Researcher: A tyrosine juts from a helix of our target, the minor capsid protein, and two helices of a 76-residue minibinder close around it.

The target sequence is: MDTKQLDLDDRLADFFDKETGGTIMLGHMPENGQVSLLQDPGSAPTGAPYFNGNEPMSMQYEVLCSTQDYLTARQLLSPIANAISKISGETVQSQNGTFTCDHAEVTGFPFNQLVDTSGKMFWITNFIVYIDLIREE

The starting design is: SRSARLLARFQAVLQRLRDLEQEAIDNGIDAEGIKLLIGVVQESFKKYDDDKREELVDFLEEDAAMLAEWIRAAAQ

Predicted complex (target, then binder):
Amino acid sequence: MDTKQLDLDDRLADFFDKETGGTIMLGHMPENGQVSLLQDPGSAPTGAPYFNGNEPMSMQYEVLCSTQDYLTARQLLSPIANAISKISGETVQSQNGTFTCDHAEVTGFPFNQLVDTSGKMFWITNFIVYIDLIREE
Amino acid sequence: SRSARLLARFQAVLQRLRDLEQEAIDNGIDAEGIKLLIGVVQESFKKYDDDKREELVDFLEEDAAMLAEWIRAAAQ
């Protein structure tokens, strides 16, 4: 049987673009001045499947930018952090019926810094999106 | 003056970050992120005009407060 691909990543990117007026890059590390959305390892069920086969899930994400400038990082990421608080079943909806969204929350310190092996600095907001996966018959 | 007030606020929050760095160290919490933040904000403040300095200091005061709460929670 055909299995529809979960479209959560695309719907999150669309929502962030709408809320911030920007263009979020999906699935790869940001170049200078860009903001990227990545799904992280650790997405997992939050409970047993429901009687109808739907499954509650926590989905791990990060939004990050690359810059050496504090104000640039805060200006890029603060609107995203505000948008995360608005994630809900009304604001983020699957276009192929693969999920329903409940809410999201920022995890940890919201503007963490990371320096990679080349000395490039990244600024990161980690968050979880809580959804129900929808099973097709 | 606005410039003098912004400098005073910046120096105060910078000192708060240095105190938080030491508190993290004293509690066995990784302080490298705080050390990096201190360096970046000093370079940014130096280059900025007063409008950008005010925005920087506003954000940094928020971040310092959140960082203090995070360190307190992690130290338990």
């Amino acid at each position: 049987m055909d299995t529809k691909q979960l479209d959560l990543d695309d719907r999150l990117a669309d929502f962030f673009d709408k809320e911030t007026g920007g263009t979020i890059m999906l699935g790869h590390m940001p170049e200078n001045g860009q903001v990227s959305l990545l799904q992280d390892p650790g997405s997992a069920p939050t409970g047993a499947p429901y009687f109808n086969g739907n499954e509650p899930m926590s989905m791990q994400y990060e939004v990050l930018c690359s810059t050496q400038d504090y104000l640039t990082a805060r200006q890029l990421l603060s609107p995203i952090a505000n948008a995360i608080s608005k994630i809900s079943g009304e604001t983020v909806q699957s276009q192929n019926g693969t999920f329903t969204c409940d809410h999201a929350e920022v995890t940890g310190f919201p503007f963490n810094q990371l320096v990679d092996t080349s000395g490039k600095m990244f600024w990161i907001t980690n968050f979880i999106v809580y959804i129900d996966l929808i099973r097709e018959e | 003056s606005r410039s003098a007030r912004l400098l005073a606020r910046f120096q105060a929050v910078l000192q708060r970050l240095r105190d938080l760095e030491q508190e993290a160290i004293d509690n066995g919490i990784d302080a490298e992120g705080i050390k990096l933040l201190i360096g970046v904000v000093q370079e940014s403040f130096k280059k900025y005009d007063d409008d950008k300095r005010e925005e920087l200091v506003d954000f940094l005061e928020e971040d310092a407060a959140m960082l203090a709460e995070w360190i307190r929670a992690a130290a338990q």

How do they fit together?

Modeller: The structures, and whether each mutation strengthens or weakens binding, are computed predictions with no measurement to confirm them. That target residue is Tyr70. Binder Leu37, Val40 and Val41 on helix 2 surround it together with Leu56, Phe59 and Leu60 on helix 3. Binder Asp63 hydrogen-bonds to it and forms a salt bridge with target Arg74. To one side, binder Tyr48 meets target Asp69 and Leu71; to the other, binder Met66 and Leu67 cover target Phe109.

Researcher: The first trial makes L56M and F59L on helix 3. What happens?

Modeller: The variant is predicted to bind more tightly and becomes the working design. Met56 keeps target Tyr70 and also reaches Leu71. Leu59 stays against target Tyr70 and Arg74, but gives up Leu71 and a backbone hydrogen bond to Tyr70. Binder Asp63 gains target Phe109, while binder Glu55 and Glu62 lose polar contacts. The new side chains may fit together better, but neither mutation can be credited alone.

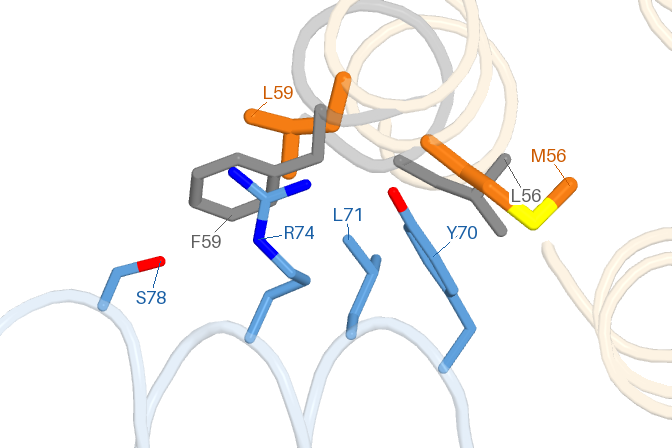
L56M and F59L beside target Tyr70, Leu71 and Arg74, with old side chains gray, new ones orange and target residues blue. Dashes in these pictures mark polar contacts in a single prediction; the description keeps to bonds found in a majority of the models.

Researcher: What about S44T on helix 2?

Modeller: It is expected to be a much weaker binder. Ser44 hydrogen-bonds to the backbone of target Tyr70, whereas threonine only grazes that residue. The hydroxyl survives, so the extra methyl group may make an awkward fit this close to the target's main chain.

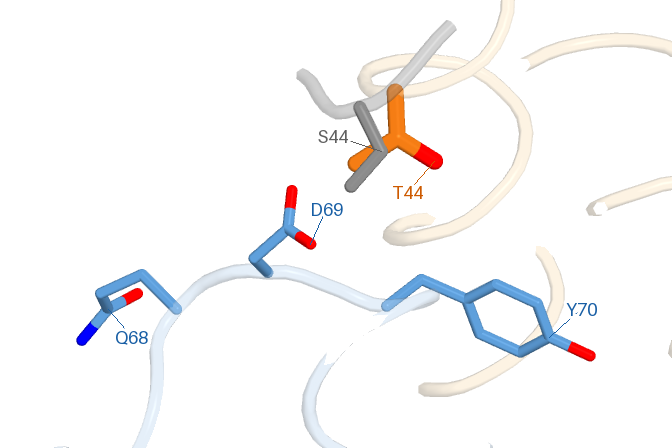
S44T beside target Gln68, Asp69 and Tyr70.

Researcher: And Y48M, in the loop between those helices?

Modeller: Predicted binding is far weaker. Tyr48 lies against target Asp69 and Leu71, hydrogen-bonding to the former and to the backbone of the latter. Methionine keeps only a nonpolar contact with Leu71, and binder Ser44 loses its bond too. Hydrophobic bulk alone seems insufficient here.

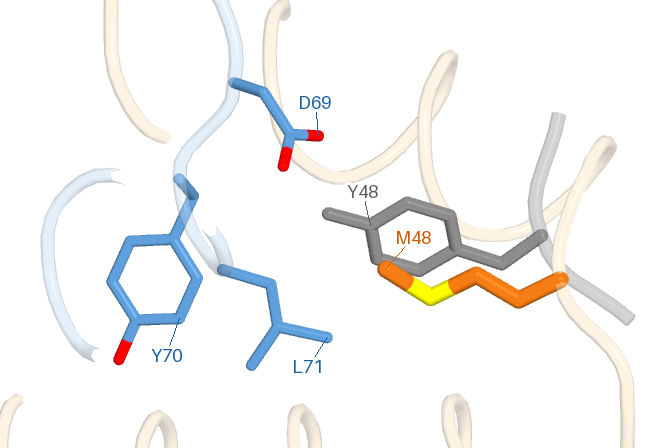
Y48M near target Asp69, Tyr70 and Leu71.

Researcher: How does Y48V fare with L59D?

Modeller: That pair is predicted to bind much more weakly. Valine holds none of the tyrosine's contacts steadily. Asp59 still touches target Tyr70 and Arg74, but puts a charge where leucine offers a nonpolar surface. Either mutation could be costly.

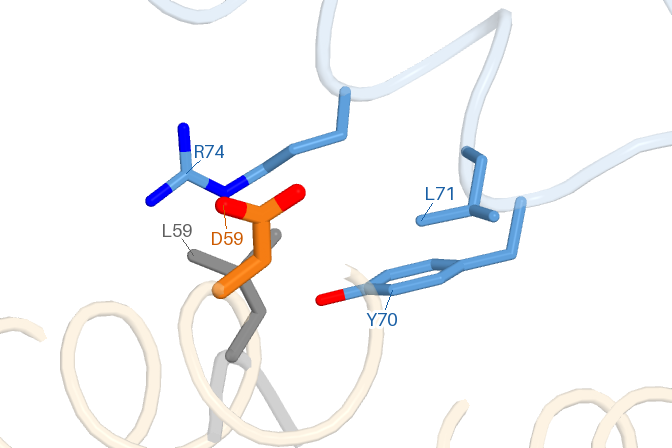
L59D against target Tyr70, Leu71 and Arg74.

Researcher: What comes of L36H, L59A and L60R together?

Modeller: A far weaker binder is expected, and it cannot be placed reliably on the target. In the working design, Leu36 on helix 2 rests on target strand residues Gln113, Leu114, Val115 and Met121, while binder Leu59 and Leu60 flank target Tyr70. Swapping these leucines for polar or small residues plausibly undermines both patches.

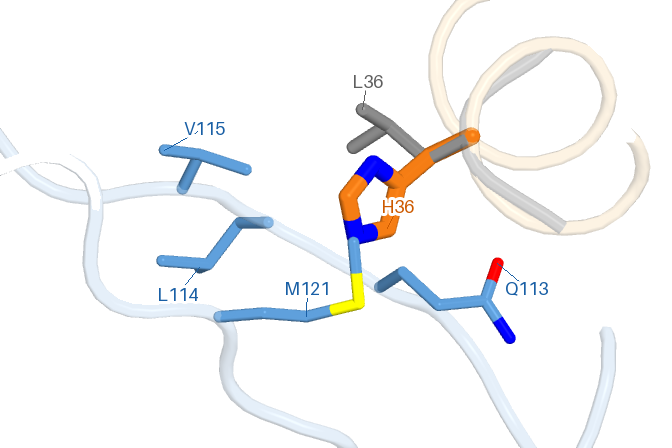
L36H, overlaid on the earlier design's pose, near target Gln113, Leu114, Val115 and Met121.

Researcher: And K47Q, K52H and M56Q?

Modeller: This variant is predicted to bind more weakly. Gln47 on helix 2 loses lysine's salt bridge to target Asp69. His52 preserves the contact with target Leu71, but the polar Gln56 lets go of it, keeping only Tyr70. Binder Ser44's hydrogen bond also disappears, so several losses may contribute.

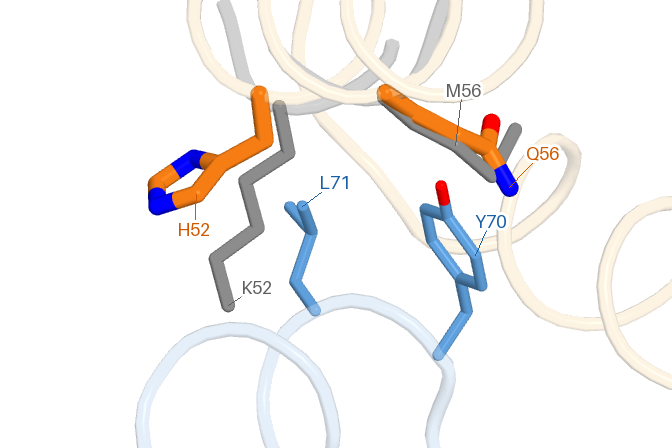
M56Q and K52H beside target Tyr70 and Leu71.

Researcher: What does S44R do alongside Y48N?

Modeller: Binding is predicted to be much weaker, with no dependable pose to inspect. Both original residues hydrogen-bond to the target stretch from Asp69 to Leu71. Arginine may be too long for its place and asparagine too short for the other.

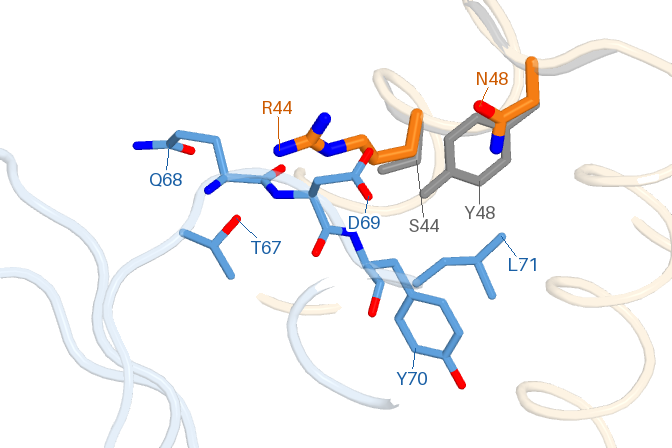
S44R and Y48N, overlaid on the earlier design's pose, beside target Gln68 through Leu71.

Researcher: How about L37F on helix 2?

Modeller: Predicted binding is about the same, so leucine stays. Phenylalanine keeps target Tyr70 and Trp123 and adds Phe109 and Phe111. However, binder Met56 loses target Leu71 and binder Met66 loses Phe109, so the larger ring may merely redistribute the packing.

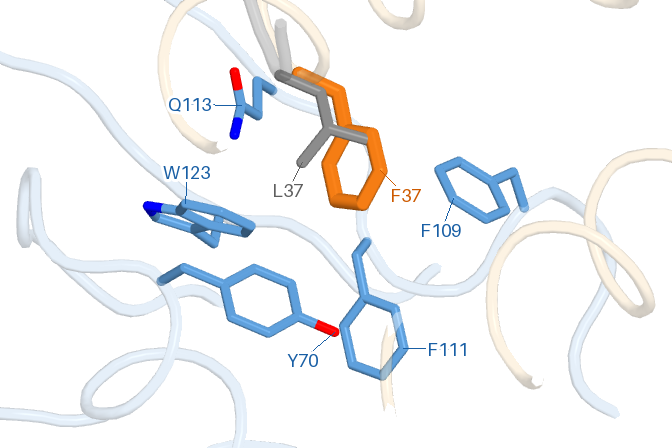
L37F among target Tyr70, Phe109, Phe111 and Trp123.

Researcher: And D63Y with L67W on helix 3?

Modeller: They are expected to make a weaker binder. Tyr63 gains a hydrogen bond to target Gln113 but forfeits aspartate's bond to Tyr70 and salt bridge with Arg74, probably a poor exchange. Trp67, despite its size, reaches only target Phe109, as leucine does.

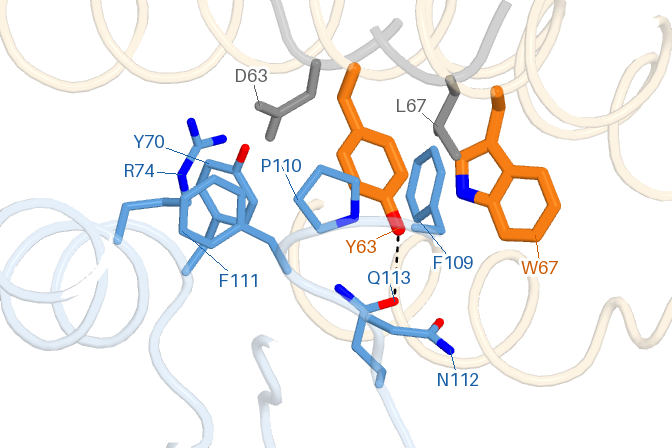
D63Y and L67W near target Tyr70, Arg74, Phe109 and Gln113.

Researcher: What follows from V40N, E43Q and F45Y on helix 2?

Modeller: This design is predicted to bind more tightly, and all three mutations carry forward. Val40 touches target Tyr70, Met121 and Trp123; asparagine keeps Trp123 and hydrogen-bonds to the backbone of Gln68. Binder positions 43 and 45 make no lasting contact before or after, and Ser44 loses its backbone bond. The new amide bond to the target is a plausible cause, though the trial does not isolate it.

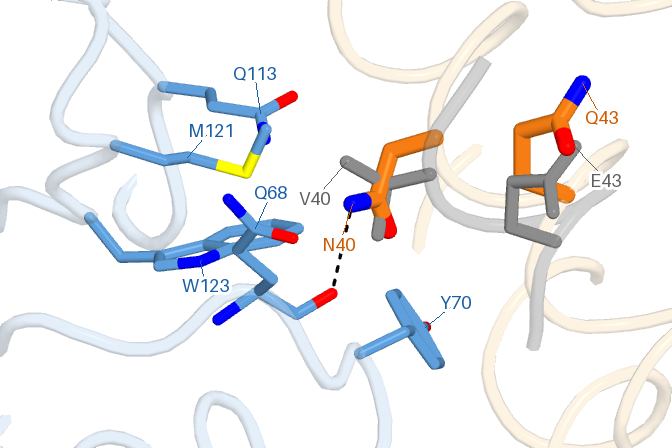
V40N and E43Q near target Gln68, Tyr70, Met121 and Trp123.

Researcher: From there, what about D63N and L67Y?

Modeller: Expected binding is essentially unchanged, and neither is kept. Asn63 hydrogen-bonds to target Tyr70 and Arg74 but lacks the charge for a salt bridge. Tyr67 retains target Phe109, adds Pro110, and bonds to the backbone of Pro110 and Phe111. Gains along that loop may offset the lost charge pair.

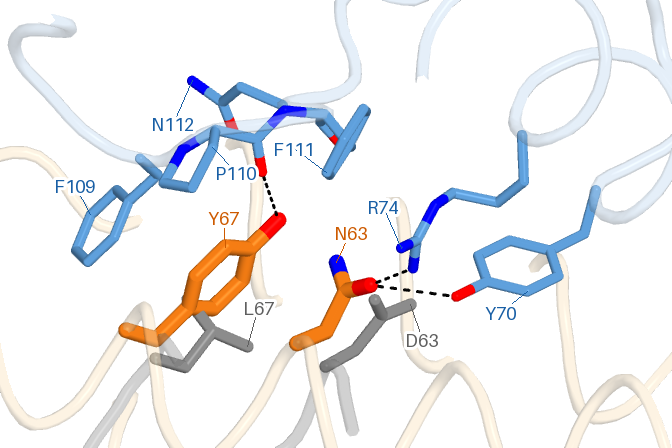
D63N and L67Y beside target Tyr70, Arg74 and Phe109 through Phe111.

Researcher: And D63N with E62A instead?

Modeller: That combination is predicted to bind more weakly. Binder Glu62 and Asp63 each form a salt bridge with target Arg74. Ala62 has no stable contact, and Asn63 now only brushes the target. This suggests the arginine favors negative charge nearby.

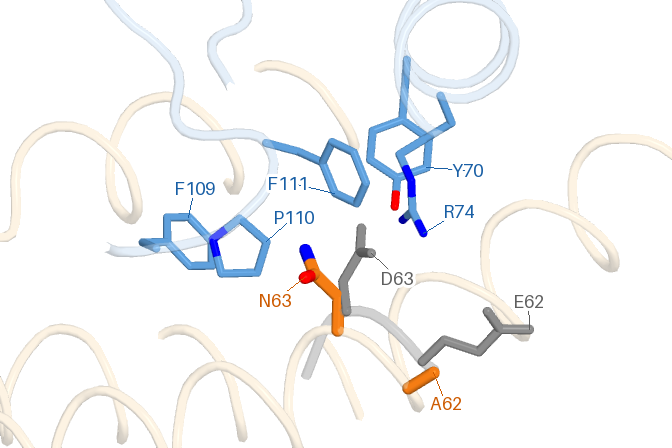
D63N and E62A near target Tyr70, Arg74 and Phe109.

Researcher: What does Y48F do?

Modeller: It is expected to be a weaker binder. The ring still meets target Leu71, but the contact with Asp69 and the tyrosine's hydrogen bonds vanish. Since only the hydroxyl is removed, that group appears to matter, even with new bonds to target Tyr70 forming elsewhere.

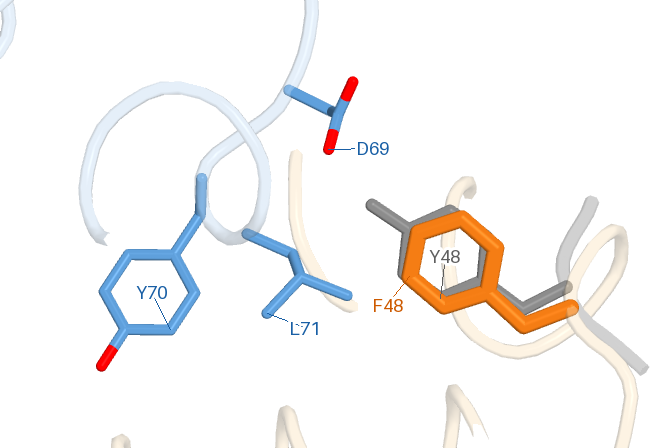
Y48F beside target Asp69, Tyr70 and Leu71.

Researcher: And S44N?

Modeller: Tighter binding is predicted, and Asn44 joins the working design. Serine by now scarcely reaches target Tyr70, whereas asparagine hydrogen-bonds to the backbone of both Gln68 and Tyr70. Binder Asn40 also gains target Met121. An amide can donate and accept hydrogen bonds, and seems to span this gap without threonine's branching next to the main chain.

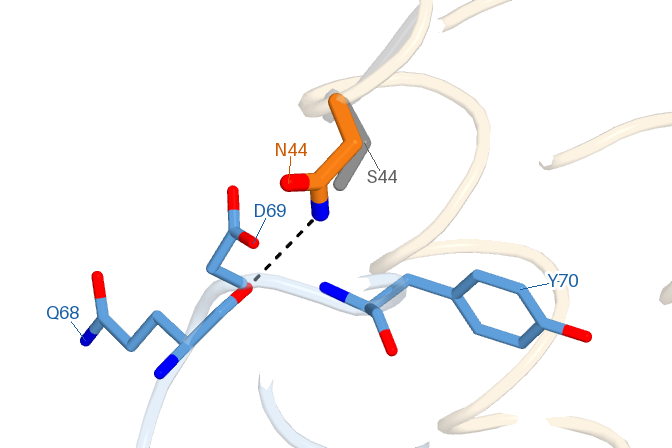
S44N beside target Gln68, Asp69 and Tyr70.

Researcher: How does L67F compare?

Modeller: It is predicted to bind more weakly. Either side chain lies against target Phe109. That ring gains binder Ile29, Ile34 and Ile71 as neighbors but loses Asp63 and Met66. These contacts do not clearly explain the decline.

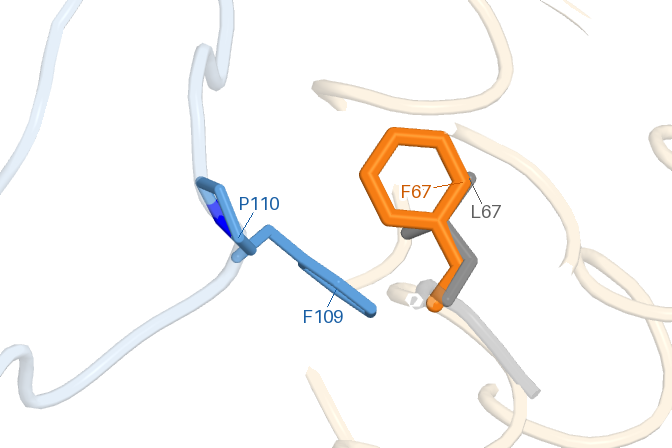
L67F next to target Phe109 and Pro110.

Researcher: What about G33Y on helix 2?

Modeller: A weaker binder is expected. Glycine just skims target Asn112 and Gln113, while tyrosine presses against both and Phe109. The added contact does not account for the outcome; perhaps the ring is hard to accommodate.

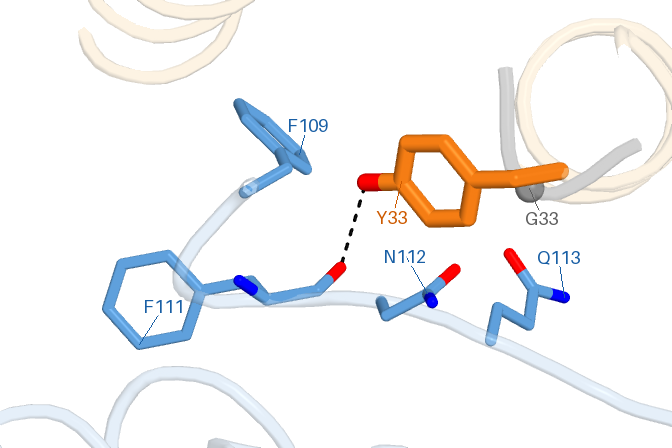
G33Y near target Phe109, Asn112 and Gln113.

Researcher: And N44Y, D63Q and W70Q together?

Modeller: They are predicted to bind far more weakly, and the arrangement on the target is uncertain. The mutations replace Asn44, which bonds to the target backbone, Asp63, which pairs with target Arg74, and the binder's Trp70, which rests on target Gly108. Their separate costs are unknown.

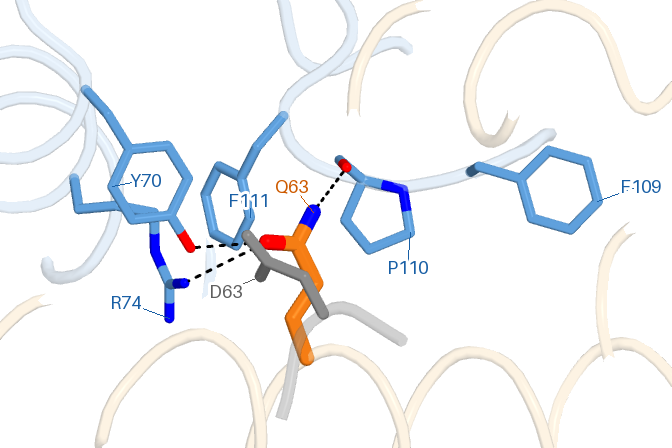
D63Q near target Tyr70, Arg74 and Phe109.

Researcher: What happens with Y48G, E55R and E62I?

Modeller: Predicted binding weakens. Glycine loses the tyrosine's hold on target Asp69 through Leu71, and Ile62 cannot form glutamate's salt bridge with target Arg74. Arg55 still touches target Leu71. New contacts, including a salt bridge from binder Lys52 to target Asp69, may cushion the losses.

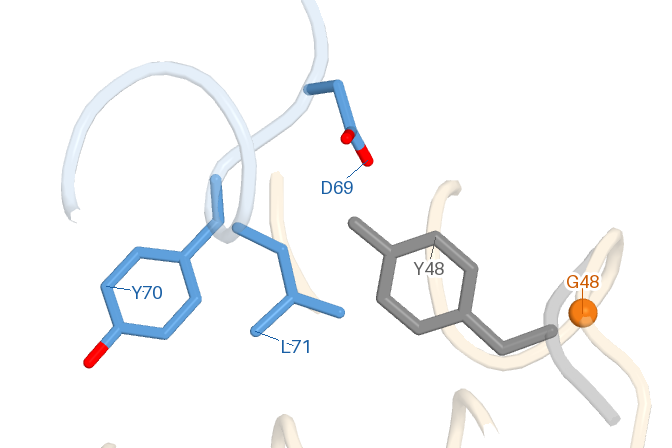
Y48G beside target Asp69, Tyr70 and Leu71.

Researcher: And E55D, M56F and E62G on helix 3?

Modeller: This is expected to be a much weaker binder. Phe56 keeps target Tyr70 and adds Leu71, but the shorter Asp55 loses Leu71, and Gly62 gives up the salt bridge to target Arg74. Binder Tyr48 also loses its bond to the Tyr70 backbone. Glycine and aspartate may additionally destabilize the helix.

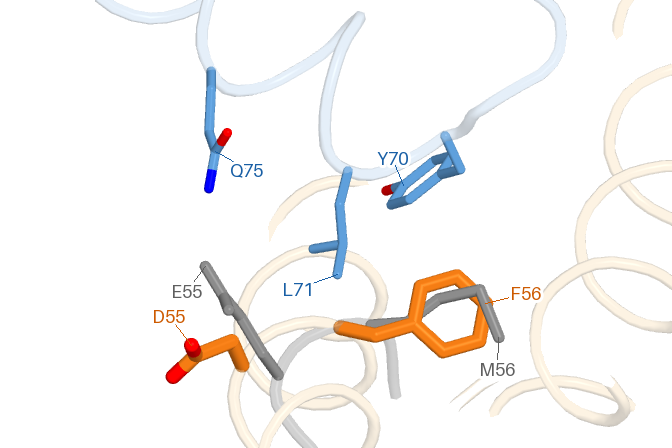
M56F and E55D near target Tyr70, Leu71 and Gln75.

Researcher: Which design is best overall?

Modeller: The one carrying V40N, E43Q, S44N, F45Y, L56M and F59L. It is predicted to bind far more tightly than the starting design, with a confidently modelled interface.

Its sequence is: SRSARLLARFQAVLQRLRDLEQEAIDNGIDAEGIKLLIGNVQQNYKKYDDDKREEMVDLLEEDAAMLAEWIRAAAQ

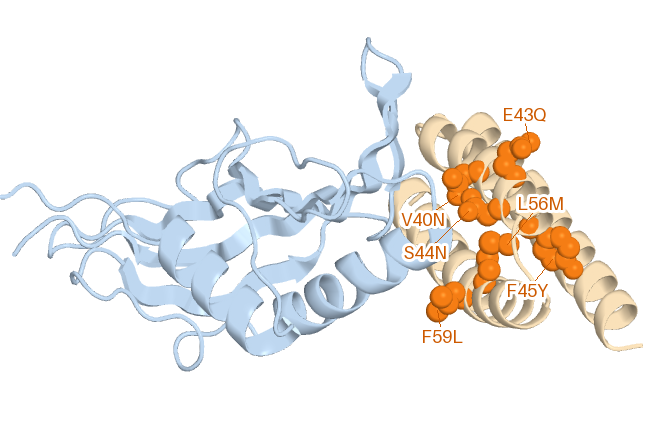
The final complex, with the target pale blue, the binder pale orange and side chains that differ from the start as orange spheres.

Researcher: What does this target want from a binder?

Modeller: The predictions favor a nonpolar cradle around target Tyr70, made of binder Leu37, Val41, Met56, Leu59 and Leu60. Binder Leu36 extends that surface onto the target's strands, and binder Met66 and Leu67 cover target Phe109.

Around the cradle, they favor well-placed polar groups. The exposed target backbone from Gln68 to Leu71 suits asparagine at binder position 44, probably another at 40, and tyrosine with its hydroxyl at 48. Target Arg74 suits acidic side chains at binder positions 62 and 63.

They argue against replacing Tyr48, putting threonine at 44 or removing both acids. Combined mutations also cast doubt on bulky residues at 44 and on charges within the cradle. Larger aromatic rings at binder positions 33, 37 and 67 bring no predicted gain in binding, even where they touch more of the target.